# A helical minibinder on an ImmA/IrrE family metallo-endopeptidase

The binder covered a largely helical surface of a Corynebacterium ImmA/IrrE family metallo-endopeptidase, or possibly of one domain of it. A greasy patch edged with arginines lay at one end, a short loop in the middle, and a mixed aromatic and charged face at the other end.

Target sequence: MGITVEDDYHGHLHPGDLGGYIHHNRLILLDPTLGAVNRRCTLAHELAHAIRGDIPSGNPHFDARAERAADQIAAELLISPTEYAAAETIYGPHTGAIARELGVTTHLLTVWRELFERARA

Starting binder, 81 residues: MSRLEEYRKKLYDLFDNNDIEGFRKAFKELLDLYDDPDVDPDEVMDILMDVIYDVVKNPSKFVSKEDIEKFNEIRRERRRR

Here is the predicted structure of the unmutated complex.
Amino acid sequence: MGITVEDDYHGHLHPGDLGGYIHHNRLILLDPTLGAVNRRCTLAHELAHAIRGDIPSGNPHFDARAERAADQIAAELLISPTEYAAAETIYGPHTGAIARELGVTTHLLTVWRELFERARA
Amino acid sequence: MSRLEEYRKKLYDLFDNNDIEGFRKAFKELLDLYDDPDVDPDEVMDILMDVIYDVVKNPSKFVSKEDIEKFNEIRRERRRR
Repeated sequence: MGITVEDDYHGHLHPGDLGGYIHHNRLILLDPTLGAVNRRCTLAHELAHAIRGDIPSGNPHFDARAERAADQIAAELLISPTEYAAAETIYGPHTGAIARELGVTTHLLTVWRELFERARA
Repeated sequence: MSRLEEYRKKLYDLFDNNDIEGFRKAFKELLDLYDDPDVDPDEVMDILMDVIYDVVKNPSKFVSKEDIEKFNEIRRERRRR
């Protein structure tokens, strides 16, 4: 417990980062300019880091694996296979339109799509 | 029971009854409530952390065989040659 979420008014996030999780402080930081969909997905992603207890290792292989794991958790929590299939029927292969329909970012939808395609093989 | 504790009960009930689509909907609603000015954000975070911690132990529920079969059926009907 004890996870705090704050908007990053003091510039601790790198330019372009939407959020971050600081395990030592049990703190999630969010870019204060995020729109609703970006905020939803970023918060879910950072909560996944918090659940995992992720600390940046400085090793790019371990850190990339941690990012992928957090994306996988967030995608599974937010994206419905049946809602995706219905949206795909309407919009075809247009990732942006499907992501907008499902209320998620295109990044997270792309992660989910790769995971789901492998799971159903 | 407070509004937020109703979400906690609802999320666990939906997950335990294998209504994962209902779970996702309620989860997204709670996640968005973090920004609601009438809601205690610390309580939202506590519930989200507890729920996520418990449900990630059962990842197969989020991609069930039934979901895959329904997904494949929808795609086959669309991809006529």

Helices 2 and 3 of the binder lay over the target's L43, L47, I51, L77 and L78, with R39 and R40 at the edge. Helix 2 also met the loop at target I79 and S80, while helix 4 ran across Y84, A85, E88, F116 and R120. Every structure and binding effect here was computed, and none was measured. Each mutant was compared with the template, meaning the best design up to that point.

## The rim and the loop around target S80

The first mutant combined L14A, D32S, S60P and I68L. Binder D32 had formed a salt bridge with target R40, and I68 had rested on F116 and R120, whereas L14 and S60 had no lasting contact. Under these changes, predicted affinity moved sharply downward. No reliable pose emerged. The lost salt bridge may have mattered, but so might a smaller side chain in helix 1 or a proline in the loop, either of which could disturb the binder's own fold.

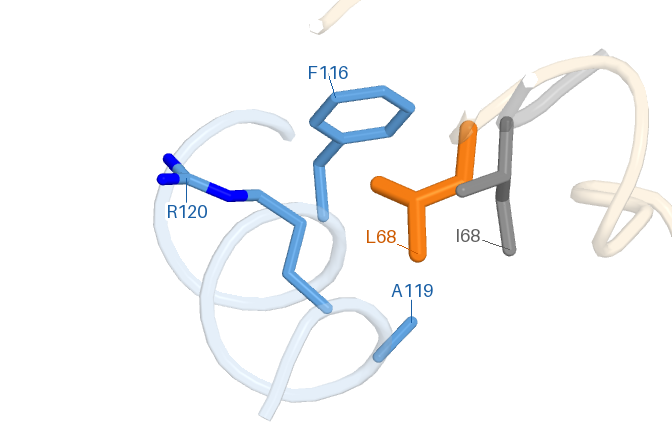
I68L beside target F116, A119 and R120, with the old side chain gray, the new one orange and target residues blue, as in all the close-ups. Only one of the repeated predictions is pictured each time, with dashes for its possible hydrogen bonds; the description keeps to bonds found in a majority of the models.

E21T changed a glutamate that had hydrogen-bonded to target S80 while sitting near the like charge of E83. When it came to this mutant, predicted binding got worse. The threonine only grazed S80, T82 and E83. Binder F71 and I74 picked up target P81 and T82, and L31 lost R40. The contacts did not settle the cause, though a short, β-branched residue may have suited this helical position poorly.

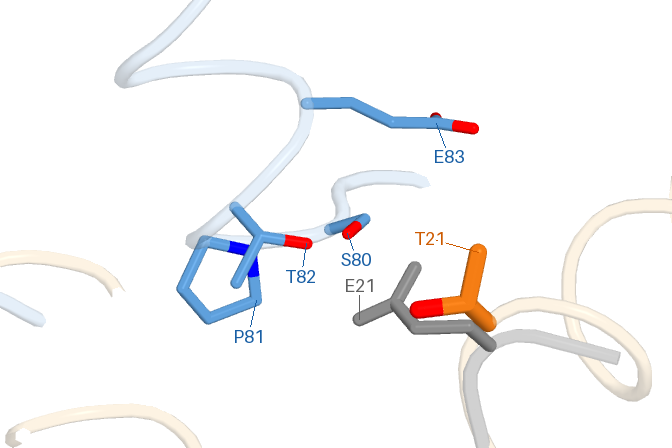
E21T with target S80, P81, T82 and E83.

Next came E21L, R24M, F27Y and D50E. Alongside E21 and its bond to S80, binder R24 had hydrogen-bonded to the backbone of target E76 and I79. F27 had lain against L77 and L78, and D50 had just brushed M1. The short version: likely much worse binding. The complex could not be modelled with confidence. Methionine cannot replace arginine's hydrogen bonds, and tyrosine would bring a hydroxyl up against leucines, so both were plausible culprits.

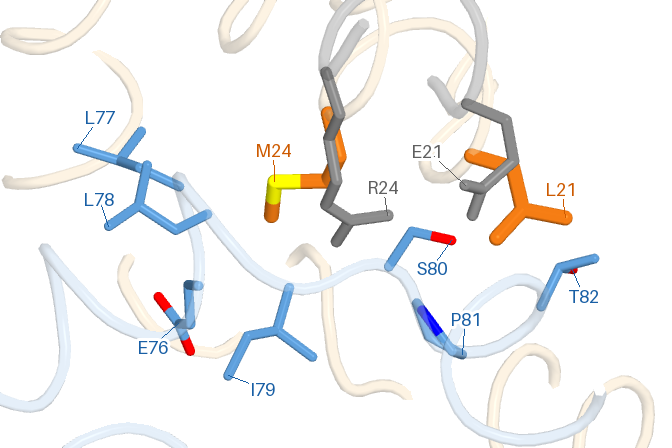
R24M and E21L along the target stretch from E76 to T82.

D35Y, V55L, F62H and V63I were made together. Binder D35 had paired with target R39, V55 had skimmed L77, F62 had covered E76 and L77, and V63 had touched F116. Under this set, computed affinity fell steeply. L55 now packed against L77, and I63 reached W112, L115, F116 and A119. However, Y35 leaned on R39 without a salt bridge, H62 kept only E76, and E21 lost its bond to S80. The added hydrophobic contact apparently did not offset the other changes.

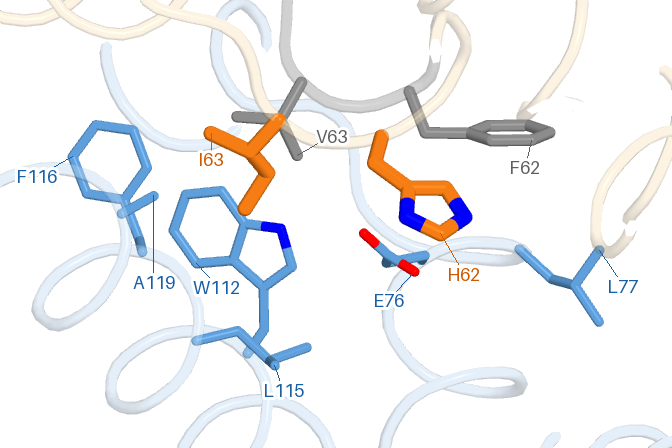
V63I and F62H with target E76, L77, W112, L115, F116 and A119.

Another mutant carried F27Y, L31E, Y34V and R75G. Binder F27 had sat on target L77 and L78, and L31 on R40 and L43. Y34 had packed against V5, R39 and L43 and bonded to the V5 backbone, while R75 had formed salt bridges with E88 and E117. Here, predicted binding got far worse, and no dependable pose was found. A carboxylate beside L43, the loss of a large ring and a glycine within helix 4 could each have been costly.

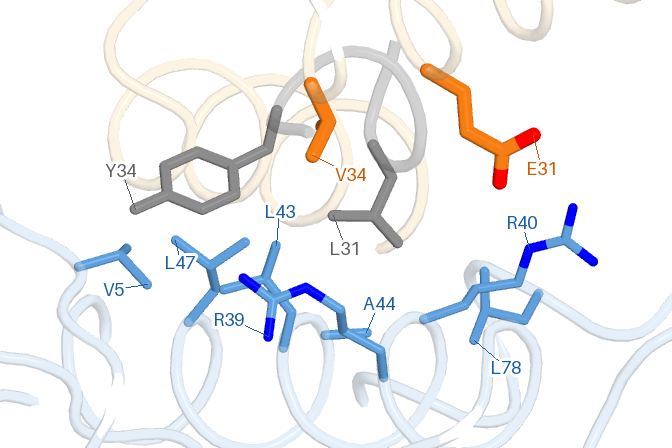
L31E and Y34V, laid onto the template's pose, near target V5, R39, R40, L43, A44, L47 and L78.

## Target R120 and the patch around L47

N72D altered a helix 4 asparagine that had hydrogen-bonded to target R120. The short version for N72D: likely better binding. The aspartate made a salt bridge with the same arginine. Since the two side chains are nearly identical in shape, the gain probably came from adding a complementary charge where the geometry already fitted. This mutant became the template.

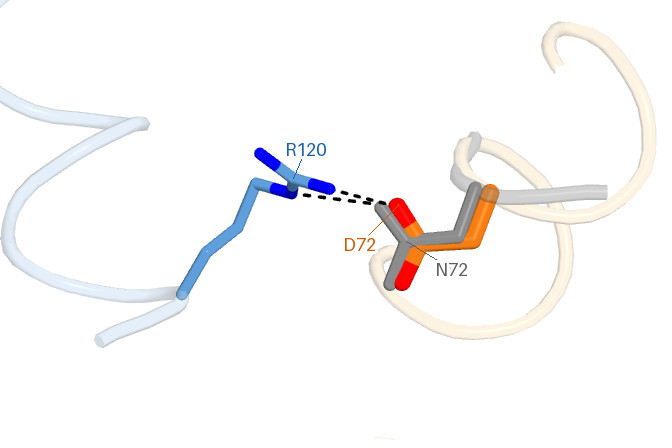
N72D next to target R120.

E21L, K28A, L48F and R78L followed. Binder E21 had bonded to target S80, K28 had stretched across R40 and L78, L48 had met L47, and R78 had lain along E88 and T89. With these changes, modelled affinity moved a long way down. L21 touched E83 and F48 stayed on L47, but A28 hardly reached its old partners and the new leucine at 78 held only T89. Despite some new packing elsewhere, F27 lost target L78, and M45 lost V5 and L43. Shortening K28 or enlarging L48 may have shifted how the helices sat.

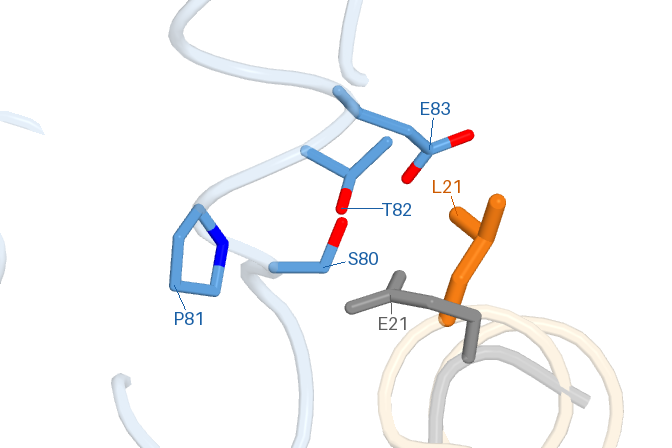
E21L with target S80, P81, T82 and E83.

The next set was D35F, M49L, Y53K and K70L. Binder D35 had paired with target R39, and M49 had spread over M1, I3, L47, A50 and I51. Y53 had touched M1 and I51, and K70 had touched T82. As for binding, the prediction got worse. F35 packed against L30, R39 and L43 but gave up the salt bridge. L49 reached only I3 and I51, K53 kept I51, and L70 kept T82. Methionine's long, flexible chain may have filled its hollow better than leucine could, although that change was not isolated.

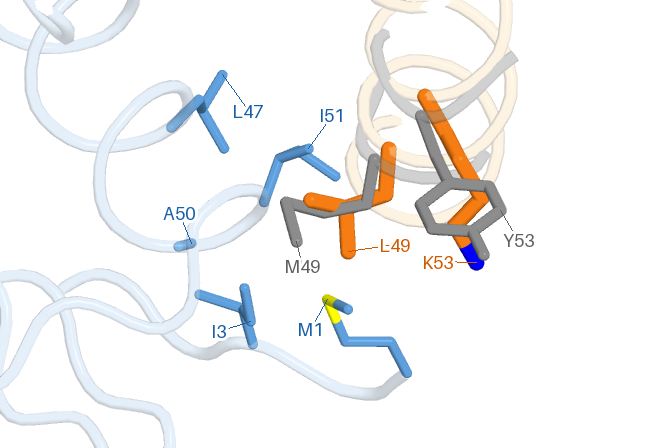
M49L and Y53K against target M1, I3, L47, A50 and I51.

## The target backbone from E76 to I79

R24I, D32E, D42S and D72S came as a group. Binder R24 had bonded to the backbone of target E76 and I79, D32 and D72 had paired with R40 and R120, and D42 had only grazed I3. In short, binding was likely much worse. The mutant had no trustworthy pose. Isoleucine offers backbone carbonyls no side-chain donor, and serine removed the charge that had just helped at position 72, so the loss may have had several sources.

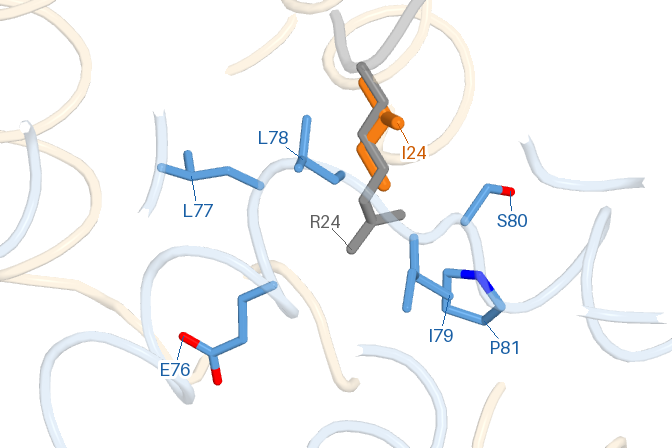
R24I by the target stretch from E76 to P81.

E21D, R24D, K28S and F62L were then combined. Binder E21 and R24 had hydrogen-bonded to target S80 and the nearby backbone, K28 had covered R40 and L78, and F62 had covered E76 and L77. Under these changes, expected affinity dropped heavily. Again the binder could not be placed with any certainty. An aspartate at 24 would point negative charge toward carbonyl oxygens, and a serine at 28 would probably fall short of L78.

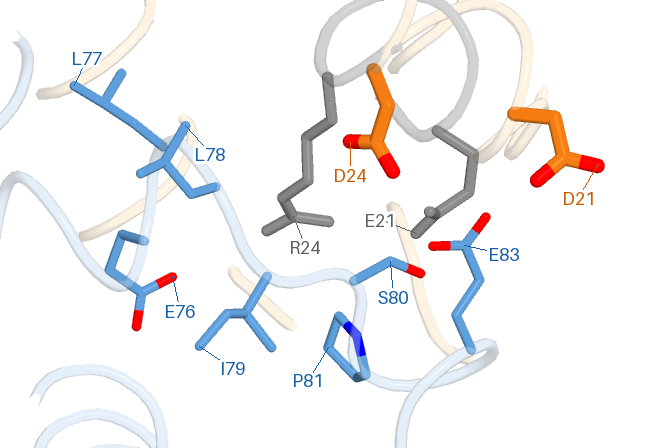
R24D and E21D beside target E76 to P81 and E83.

Another combination was E21K, R24H, Y34H and I68L. Binder E21 had bonded to target S80, and R24 to the E76 and I79 backbone. Y34 had lain on V5, R39 and L43, and I68 on F116 and R120. When it came to this group, predicted binding got worse. H24 nevertheless bonded to the backbone of E76, L77 and I79. H34 kept the tyrosine's packing partners and bonded to R39, L68 kept the isoleucine's partners, and K21 touched E83. Histidine's ability to donate hydrogen bonds may have helped preserve the pose, but the contacts did not clearly explain the decline.

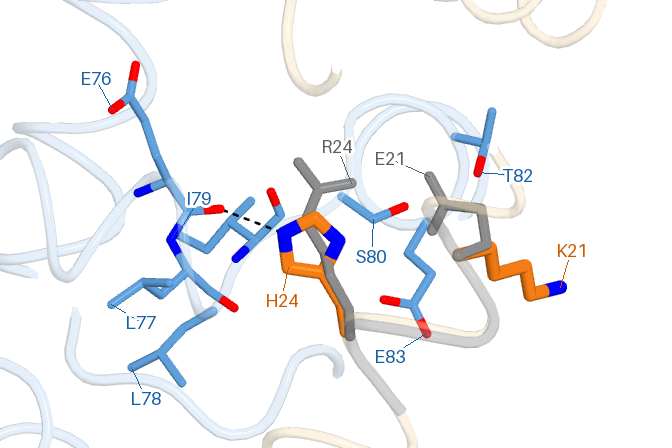
R24H and E21K with target E76 to S80, T82 and E83.

## The strand at target V5 and the flanking helices

L4A, M45I, K57E and F62M were introduced together. Binder M45 had packed against target I3, V5, L43 and L47, and F62 against E76 and L77. Neither L4 nor K57 had a persistent contact. The short version: likely better binding. I45 kept I3, V5 and L43, M62 kept E76, and A4 and E57 stayed clear of the target.

Elsewhere, binder E21 gained a hydrogen bond to target T82, R24 reached L78, and K28 bonded to the L102 backbone, while V63, D67 and I68 gave up some packing. Helix 2 may have settled more snugly, but no single change could be credited. All four were carried forward with N72D as the new template.

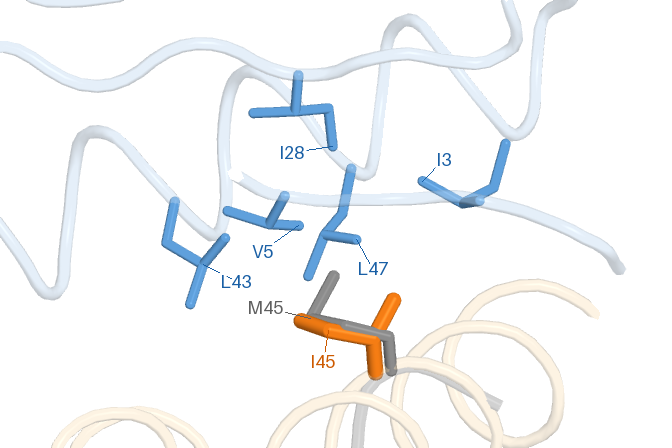
M45I among target I3, V5, I28, L43 and L47.

F27M, K28D, Y34R and D46H came next. Binder F27 had rested on target L77 and L78, and K28 had spanned R40 and L78 and bonded to the L102 backbone. Y34 had bonded to the V5 backbone and packed on V5 and L43, while D46 had no regular partner. Under this set, predicted affinity moved far downward. No convincing pose remained. An arginine at 34 would sit near the like charge of R39, and an aspartate at 28 would lack lysine's reach and donor group, either of which could have contributed.

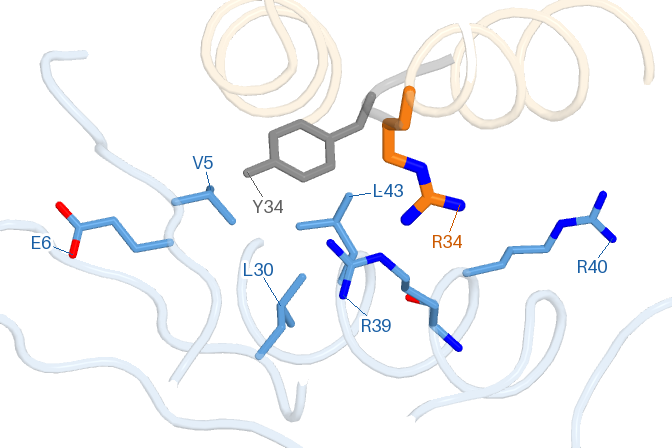
Y34R, laid onto the template's pose, near target V5, E6, L30, R39, R40 and L43.

E21L was then made alone, replacing a glutamate that bonded to target S80 and T82 close to E83. In this case, predicted binding stayed about where it was. The leucine packed against E83, and binder M62 lost E76. Relief of charge repulsion may have balanced the lost hydrogen bonds. The result suggested that the earlier mutants containing E21L had suffered mainly from their other changes. The template kept E21.

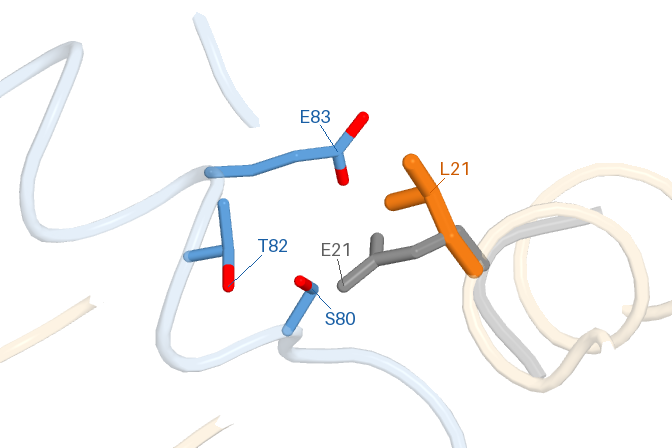
E21L with target S80, T82 and E83.

D35E, F71L, R75I and R78K fell mostly on helix 4. Binder D35 had paired with target R39, and F71 had nestled among P81, Y84, A85, F116 and R120. R75 had formed salt bridges with E88 and E117, and R78 had lain on E88 and T89 and bonded to the E88 backbone. In brief, binding was likely worse. E35 preserved its salt bridge, and L71 traded R120 for W112. I75 packed against Y84, E88 and F116, and K78 kept only T89. Losing both arginines' polar contacts around E88 was a plausible cause.

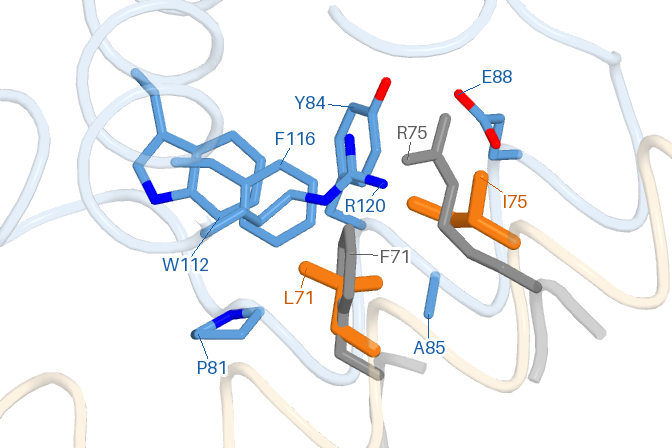
F71L and R75I with target P81, Y84, A85, E88, W112, F116 and R120.

I68L, on its own, changed a residue that had touched target F116. Under I68L, computed affinity hardly moved. Leucine packed against the same ring, though binder R75 lost its salt bridge to E117. This spot seemed to accept either aliphatic shape, so I68L was probably not what had hurt the earlier mutants that carried it. The template kept I68.

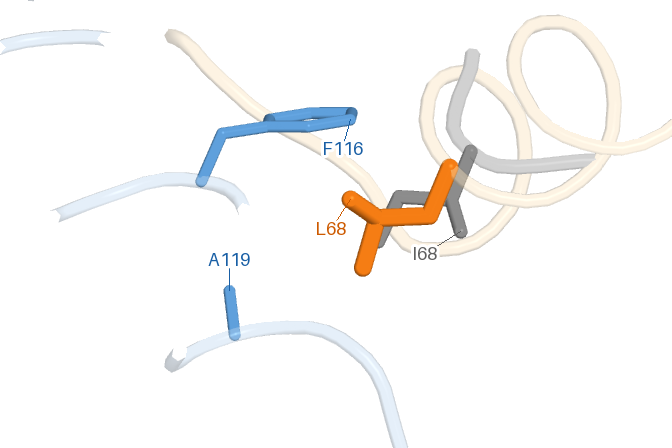
I68L beside target F116 and A119.

## The whole interface

The best design carried L4A, M45I, K57E, F62M and N72D. It was predicted to bind better than the starting design, with a confidently modelled interface.

Final sequence: MSRAEEYRKKLYDLFDNNDIEGFRKAFKELLDLYDDPDVDPDEVIDILMDVIYDVVENPSKMVSKEDIEKFDEIRRERRRR

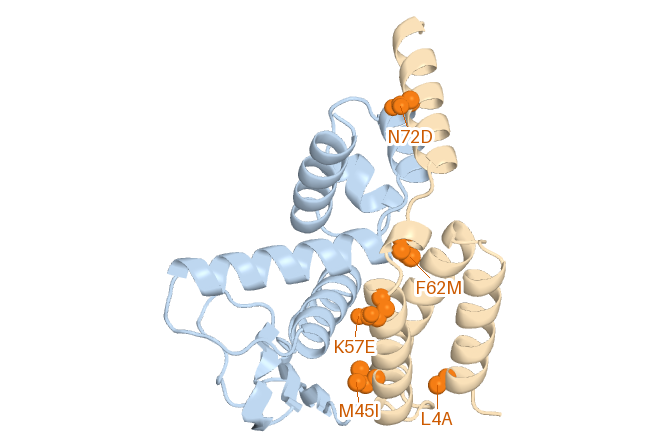
The final complex, with the target pale blue, the binder pale orange and the side chains that differ from the start as orange spheres.

The predictions favored a hydrophobic center, with binder F27, L31, I45, L48, M49 and I52 covering target L43, L47, I51, L77 and L78. Y34 closed one end at V5, and F71 filled the site by Y84 and F116. Around these, they favored acids facing the target's arginines: D32 at R40, D35 at R39 and D72 at R120, the last being the only gain traced to a single change. They also favored long, basic side chains, with R24 and K28 donating hydrogen bonds to the target backbone and R75 and R78 engaging E88.

Positions 21 and 68 each tolerated leucine, though threonine at 21 was disfavored. The models argued against nonpolar or acidic residues at 24, short ones at 28, added polarity at 27 and 31, charge or a small side chain at 34, and trading salt bridges for extra packing. Apart from the threonine result, these cautions rest on mutants with several changes, so they remain inferences about individual positions.